# A minibinder against an Amycolatopsis DUF6292 protein

The surface this binder covers is a group of strands with flanking loops, where hydrophobic side chains lie among charged ones. It belongs to the target, a DUF6292 domain-containing protein from Amycolatopsis. The 92-residue binder meets it with its fourth strand, the following loop and a helix.

Target sequence: MDIYGWDAAESALQAYVAVVADALGVPPESTCAMTGRPASAYIALDERLPGFPDRDLALIWEDTQGWAAAIETHSGEDVIVVAYLGREVVPAPREVVAFLRDLLADAQPGQLEPPNFPRCPDLTERLGRHGHTGSHQSMTTRSPS

Starting binder: PPKLRNRIISPDGTVYELPPSVYIPDDYSIVFEDSNGRVYRIIPKSKLGVRRVSDEESLVKRIRDVLRDILEILEKEGVDEEFLEEIRRVLR

All structures and outcomes here are computed, so experiments might show different effects on binding. Each candidate is built on the best design so far, called the baseline, and compared with it. Swaps are always in the binder.

## Tyrosine in place of Arg62

With tyrosine in place of Arg62, in the helix, the candidate is a poorer predicted binder. Arginine forms a salt bridge with the target's Asp78. Tyrosine still touches that residue and hydrogen-bonds to it, but the missing charge probably matters. The binder's Arg41 also loses its salt bridge to the target's Glu62.

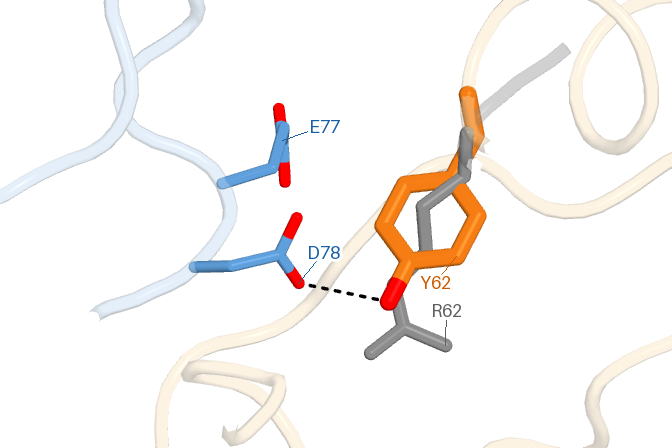
Tyrosine (new, orange) in place of Arg62 (old, gray), with the target's Glu77 and Asp78 in blue. Here and below, any dashes link polar atoms that lie close in one sampled model; the text goes by what most predictions agree on, which may be fewer bonds.

## Arginine in place of Lys47

Arginine in place of Lys47, in the loop, leaves predicted binding about the same. The backbone hydrogen bond to the target's Ser40 persists, and arginine adds a salt bridge to the target's Glu62 without evident benefit. The baseline keeps lysine.

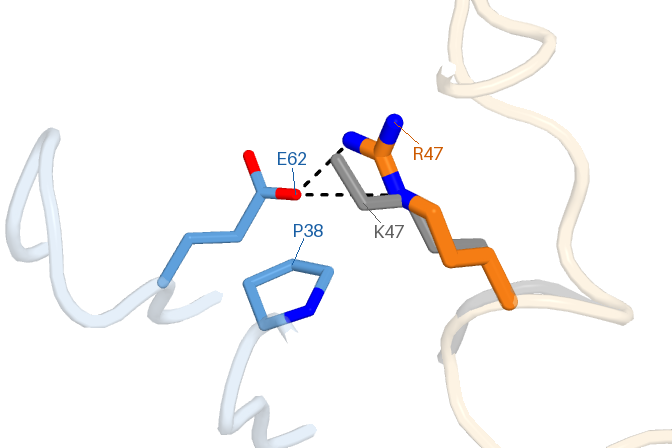
Arginine in place of Lys47, with the target's Pro38 and Glu62.

## Arginine in place of Glu72

Putting arginine in place of the helix's Glu72 is predicted to diminish binding. Glutamate pairs with the target's Arg55 and hydrogen-bonds to its His74. Arginine loses both interactions and brings positive charge near Arg55, so attraction likely becomes repulsion.

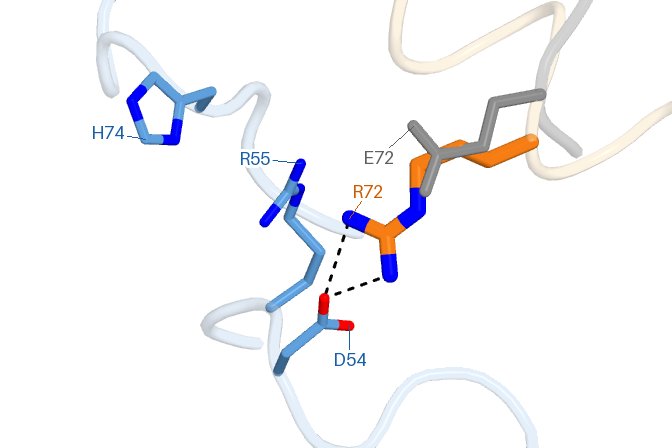
Arginine in place of Glu72, with the target's Asp54, Arg55 and His74.

## Phenylalanine in place of Ile70

Phenylalanine in place of Ile70, also in the helix, comes out behind in the prediction. Isoleucine nestles against the target's Ile80, whereas the larger ring only grazes it. Shape appears to matter here as well as hydrophobicity.

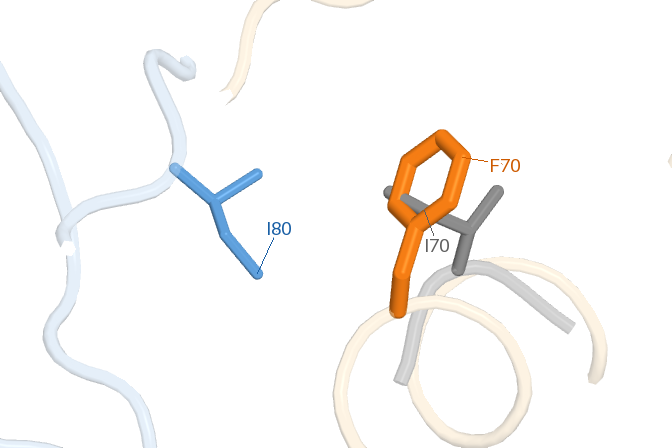
Phenylalanine in place of Ile70, with the target's Ile80.

## Tyrosine in place of Asp69

For tyrosine in place of the helix's Asp69, the predicted effect is strongly negative. Aspartate lies against the target's Arg55, Thr73 and His74, forming a salt bridge with Arg55 and a hydrogen bond to the His74 backbone. With tyrosine, the binder cannot be placed reliably. A bulky neutral ring presumably cannot fill this small, charged role.

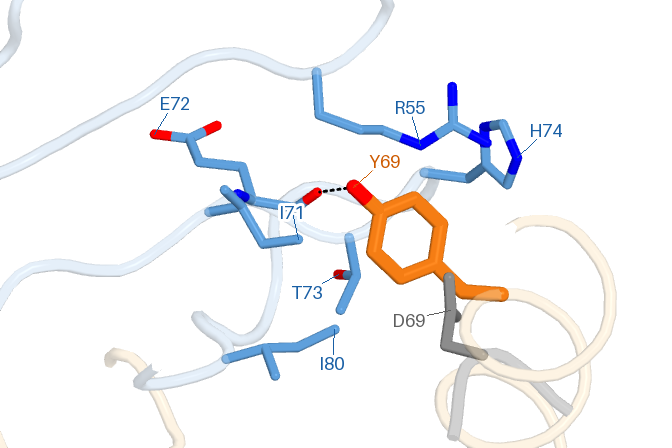
Tyrosine in place of Asp69, with target residues including Arg55, Thr73 and His74.

## Asparagine in place of Ser58

Asparagine in place of Ser58, in a loop, is predicted to boost binding, and this candidate becomes the baseline. Neither residue makes lasting contact with the target. The binder's Ile73 now touches the target's Arg55, so the benefit may be indirect.

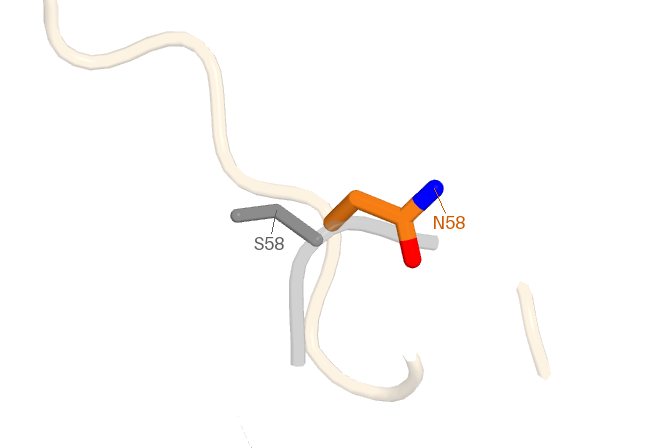
Asparagine in place of Ser58, with no target residue near enough to draw.

## Isoleucine in place of Phe32

With isoleucine in place of Phe32, on the third strand, the candidate is superior by the score. Neither side chain holds onto the target, so the contacts do not explain the gain. The swap joins Asn58 in the baseline.

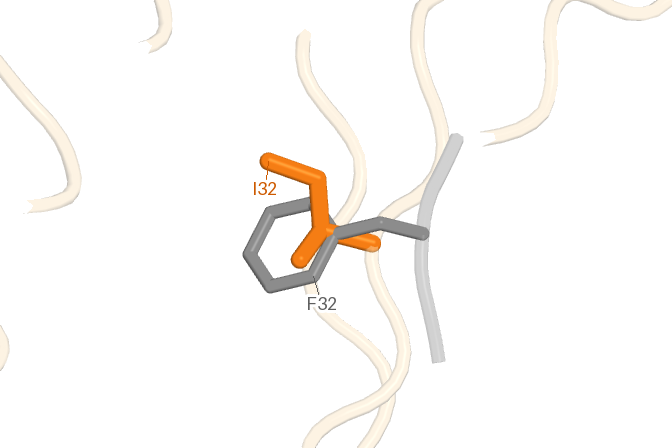
Isoleucine in place of Phe32, with no target residue close by.

## Tryptophan in place of Arg52

Tryptophan in place of Arg52, in a loop, gives a poorer predicted binder. Arginine just brushes the target's Glu77, while tryptophan rests against it. The added contact may be a bad trade, since a large neutral ring replaces a positive charge beside an acidic residue.

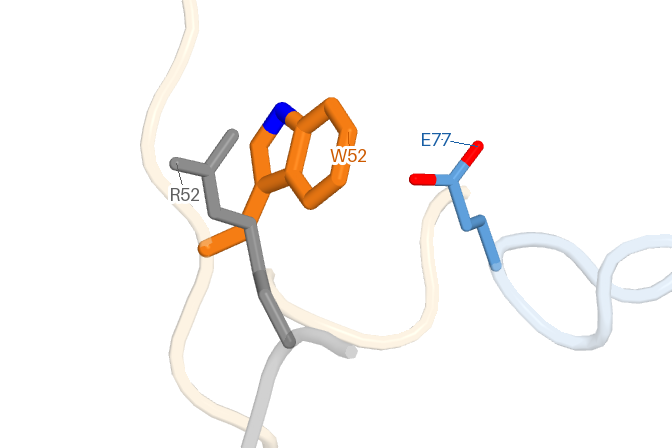
Tryptophan in place of Arg52, with the target's Glu77.

## Phenylalanine in place of Ile73

The candidate with phenylalanine in place of the helix's Ile73 is inferior by the score. Isoleucine touches the target's Phe52 and Arg55. The ring keeps Phe52, leaves Arg55 and reaches the target's Ile71, Ile80 and Val82. Meanwhile the binder's Arg62 no longer packs against the target's Asp78, suggesting that the extra bulk shifts the helix.

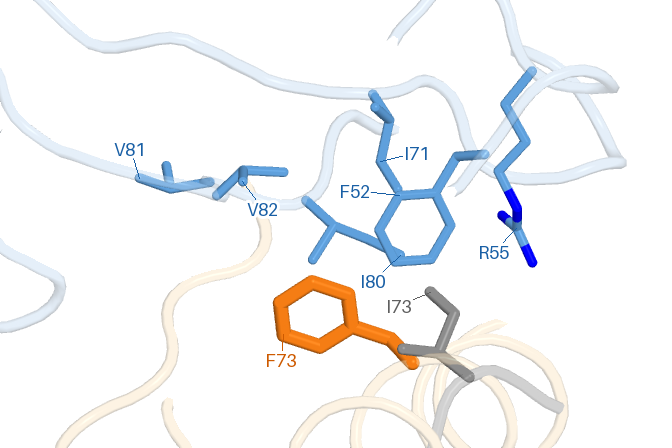
Phenylalanine in place of Ile73, with target residues including Phe52, Arg55, Ile71, Ile80 and Val82.

## Aspartate in place of Arg62

Aspartate in place of Arg62 has a negative predicted effect. This helix position loses its salt bridge and all stable contact with the target. A short acidic side chain is an unlikely partner for the target's equally acidic Asp78.

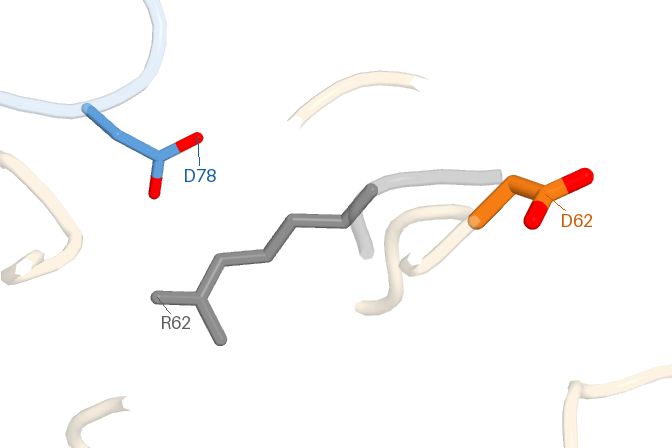
Aspartate in place of Arg62, with the target's Asp78.

## Histidine in place of Arg62

With histidine in place of Arg62, the candidate comes out behind in the prediction. Histidine hydrogen-bonds to the target's Asp78, but it is shorter than arginine and mostly uncharged. As with tyrosine, a hydrogen bond seems not to make up for the salt bridge.

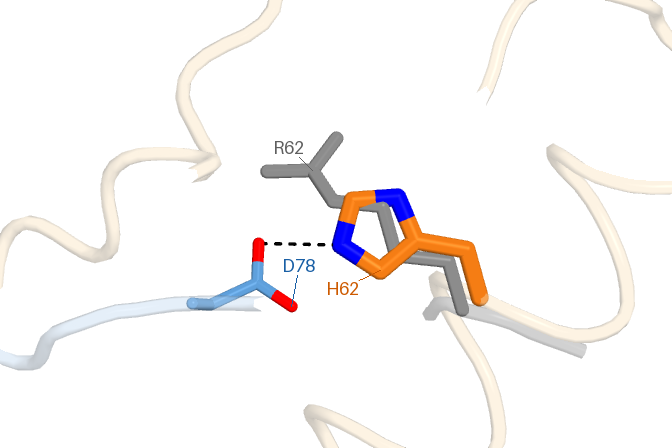
Histidine in place of Arg62, with the target's Asp78.

## Alanine, lysine and aspartate in place of Val50, Arg62 and Glu72

Alanine in place of Val50, lysine in place of Arg62 and aspartate in place of Glu72 together give a far poorer predicted binder. In the loop, alanine gives up valine's contact with the target's Tyr42. In the helix, lysine keeps the salt bridge to the target's Asp78, though the binder's Val66 loses touch with that residue. The shorter aspartate still hydrogen-bonds to the target's His74 but no longer pairs with its Arg55. No single swap can be assigned the blame.

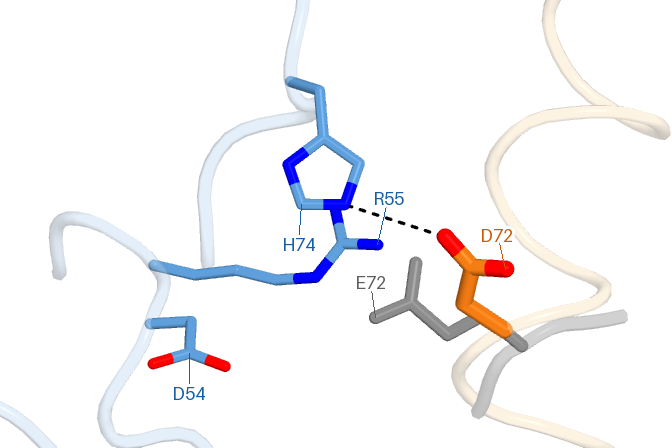
Aspartate in place of Glu72, with the target's Asp54, Arg55 and His74.

## Lysine in place of Ile43

Lysine in place of Ile43, on the fourth strand, is predicted to diminish binding. The backbone hydrogen bond to the target's Val79 survives, and lysine gains contacts with the target's Glu62, Gln65 and Val81. However, the binder's Arg41 and Lys47, which both pair with Glu62 in the current baseline, lose those salt bridges. Lysine may simply displace existing partners.

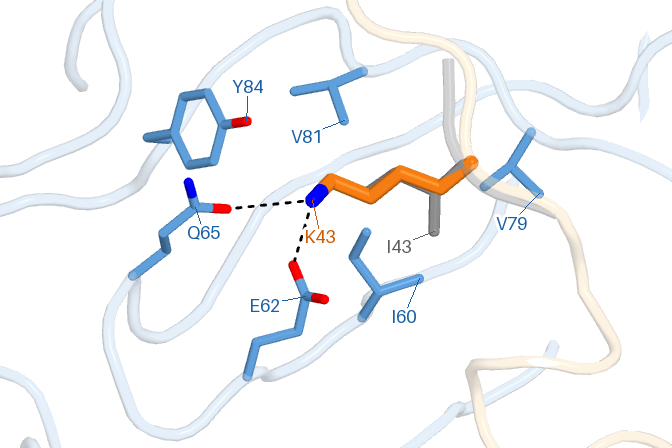
Lysine in place of Ile43, with target residues including Glu62, Gln65, Val79 and Val81.

## Glutamate in place of Ile70

Glutamate in place of the helix's Ile70 falls far behind in the prediction. Isoleucine supplies a hydrophobic contact with the target's Ile80, and with glutamate no dependable binding arrangement emerges. Burying a charge against that nonpolar side chain is probably costly.

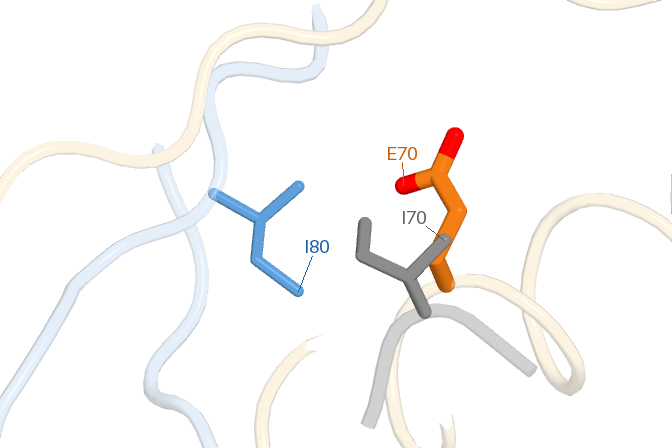
Glutamate in place of Ile70, with the target's Ile80.

## Serine in place of Ile43

With serine in place of Ile43, the predicted effect is strongly negative. The strand's backbone bond to the target's Val79 remains, yet the binder's Arg41 again loses its salt bridge to the target's Glu62. Isoleucine is branched and favors strands, so it may support the local geometry in a way that neither serine nor lysine does.

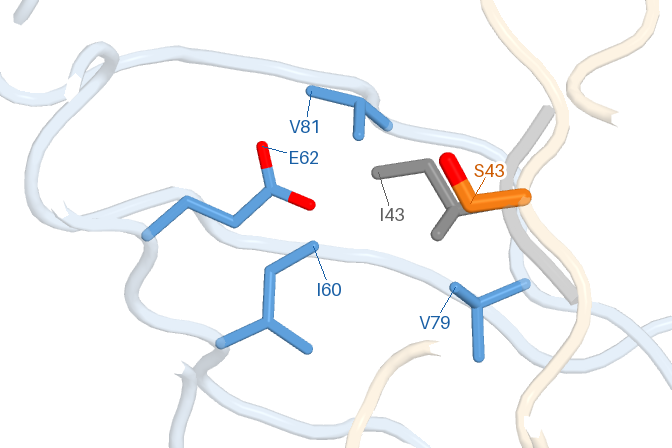
Serine in place of Ile43, with the target's Ile60, Glu62, Val79 and Val81.

## Lysine, glycine and alanine in place of Tyr23, Tyr28 and Leu74

Lysine in place of Tyr23, glycine in place of Tyr28 and alanine in place of Leu74 together come out ahead in the prediction, and all enter the baseline. The first two sit in loops and the third in the helix, with no persistent target contact before or after. The binder's Lys45 gains packing against the target's Glu72, while the binder's Ile73 leaves the target's Arg55. These shifts neither clearly explain the gain nor single out a swap.

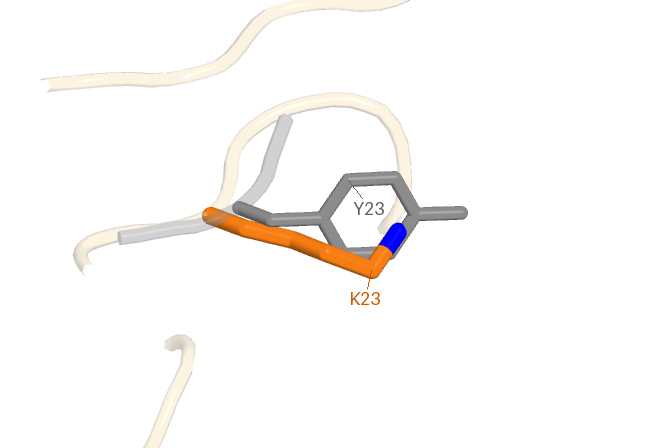
Lysine in place of Tyr23, with no target residue near enough to show.

## Lysine in place of Arg51

Lysine in place of Arg51, in a loop, is level with the baseline by the score. Both are positive, and neither engages the target consistently. The binder's Lys45 stops packing against the target's Glu72, at no evident cost. Arginine stays.

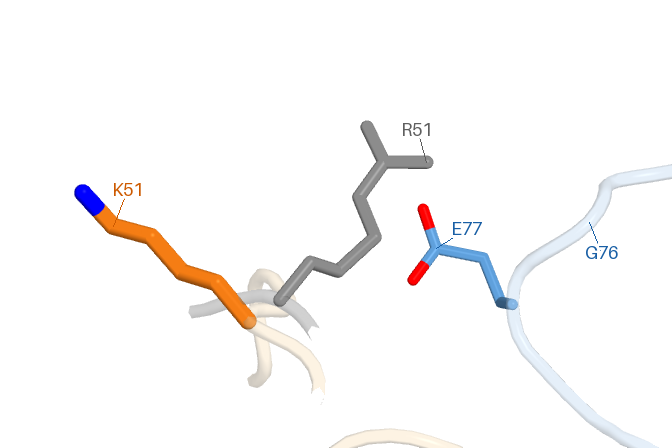
Lysine in place of Arg51, with the target's Gly76 and Glu77.

## The final design

The best design carries Lys23, Gly28, Ile32, Asn58 and Ala74. It is a far better predicted binder than the start, with a confidently modelled interface, although none of these residues makes steady contact with the target.

Final binder: PPKLRNRIISPDGTVYELPPSVKIPDDGSIVIEDSNGRVYRIIPKSKLGVRRVSDEENLVKRIRDVLRDILEIAEKEGVDEEFLEEIRRVLR

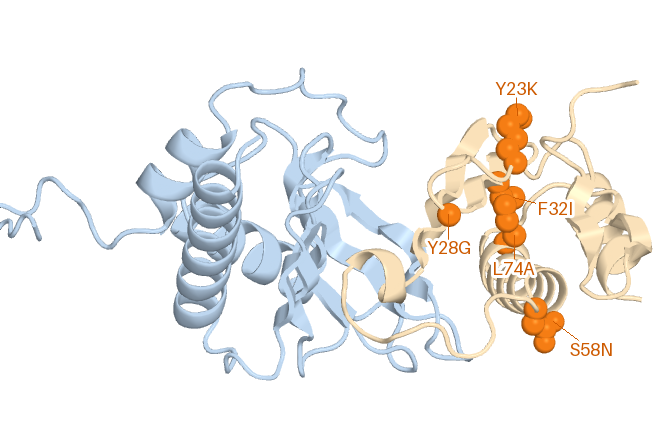
The final complex, with the target pale blue, the binder pale orange and side chains that differ from the start as orange spheres.

## What this target wants

The predictions favor a binder strand whose Arg41 and Ile43 make backbone bonds to the target's Val81 and Val79, with Arg41 also paired to the target's Glu62. In the following loop, Lys45 pairs with the target's Glu72, and hydrophobic Leu48 and Val50 cover the target's Tyr42.

Along the binder's helix, they favor complementary charges: Arg62 for the target's Asp78, and Asp69 and Glu72 for its Arg55 and His74. Isoleucines at binder positions 70 and 73 suit the target's Ile80 and Phe52.

The predictions argue against reversing those charges, placing aromatic rings at these helix positions, charging binder position 70 or making position 43 polar. Extra contacts alone are a poor guide, and the predicted gains here come from swaps outside the direct interface.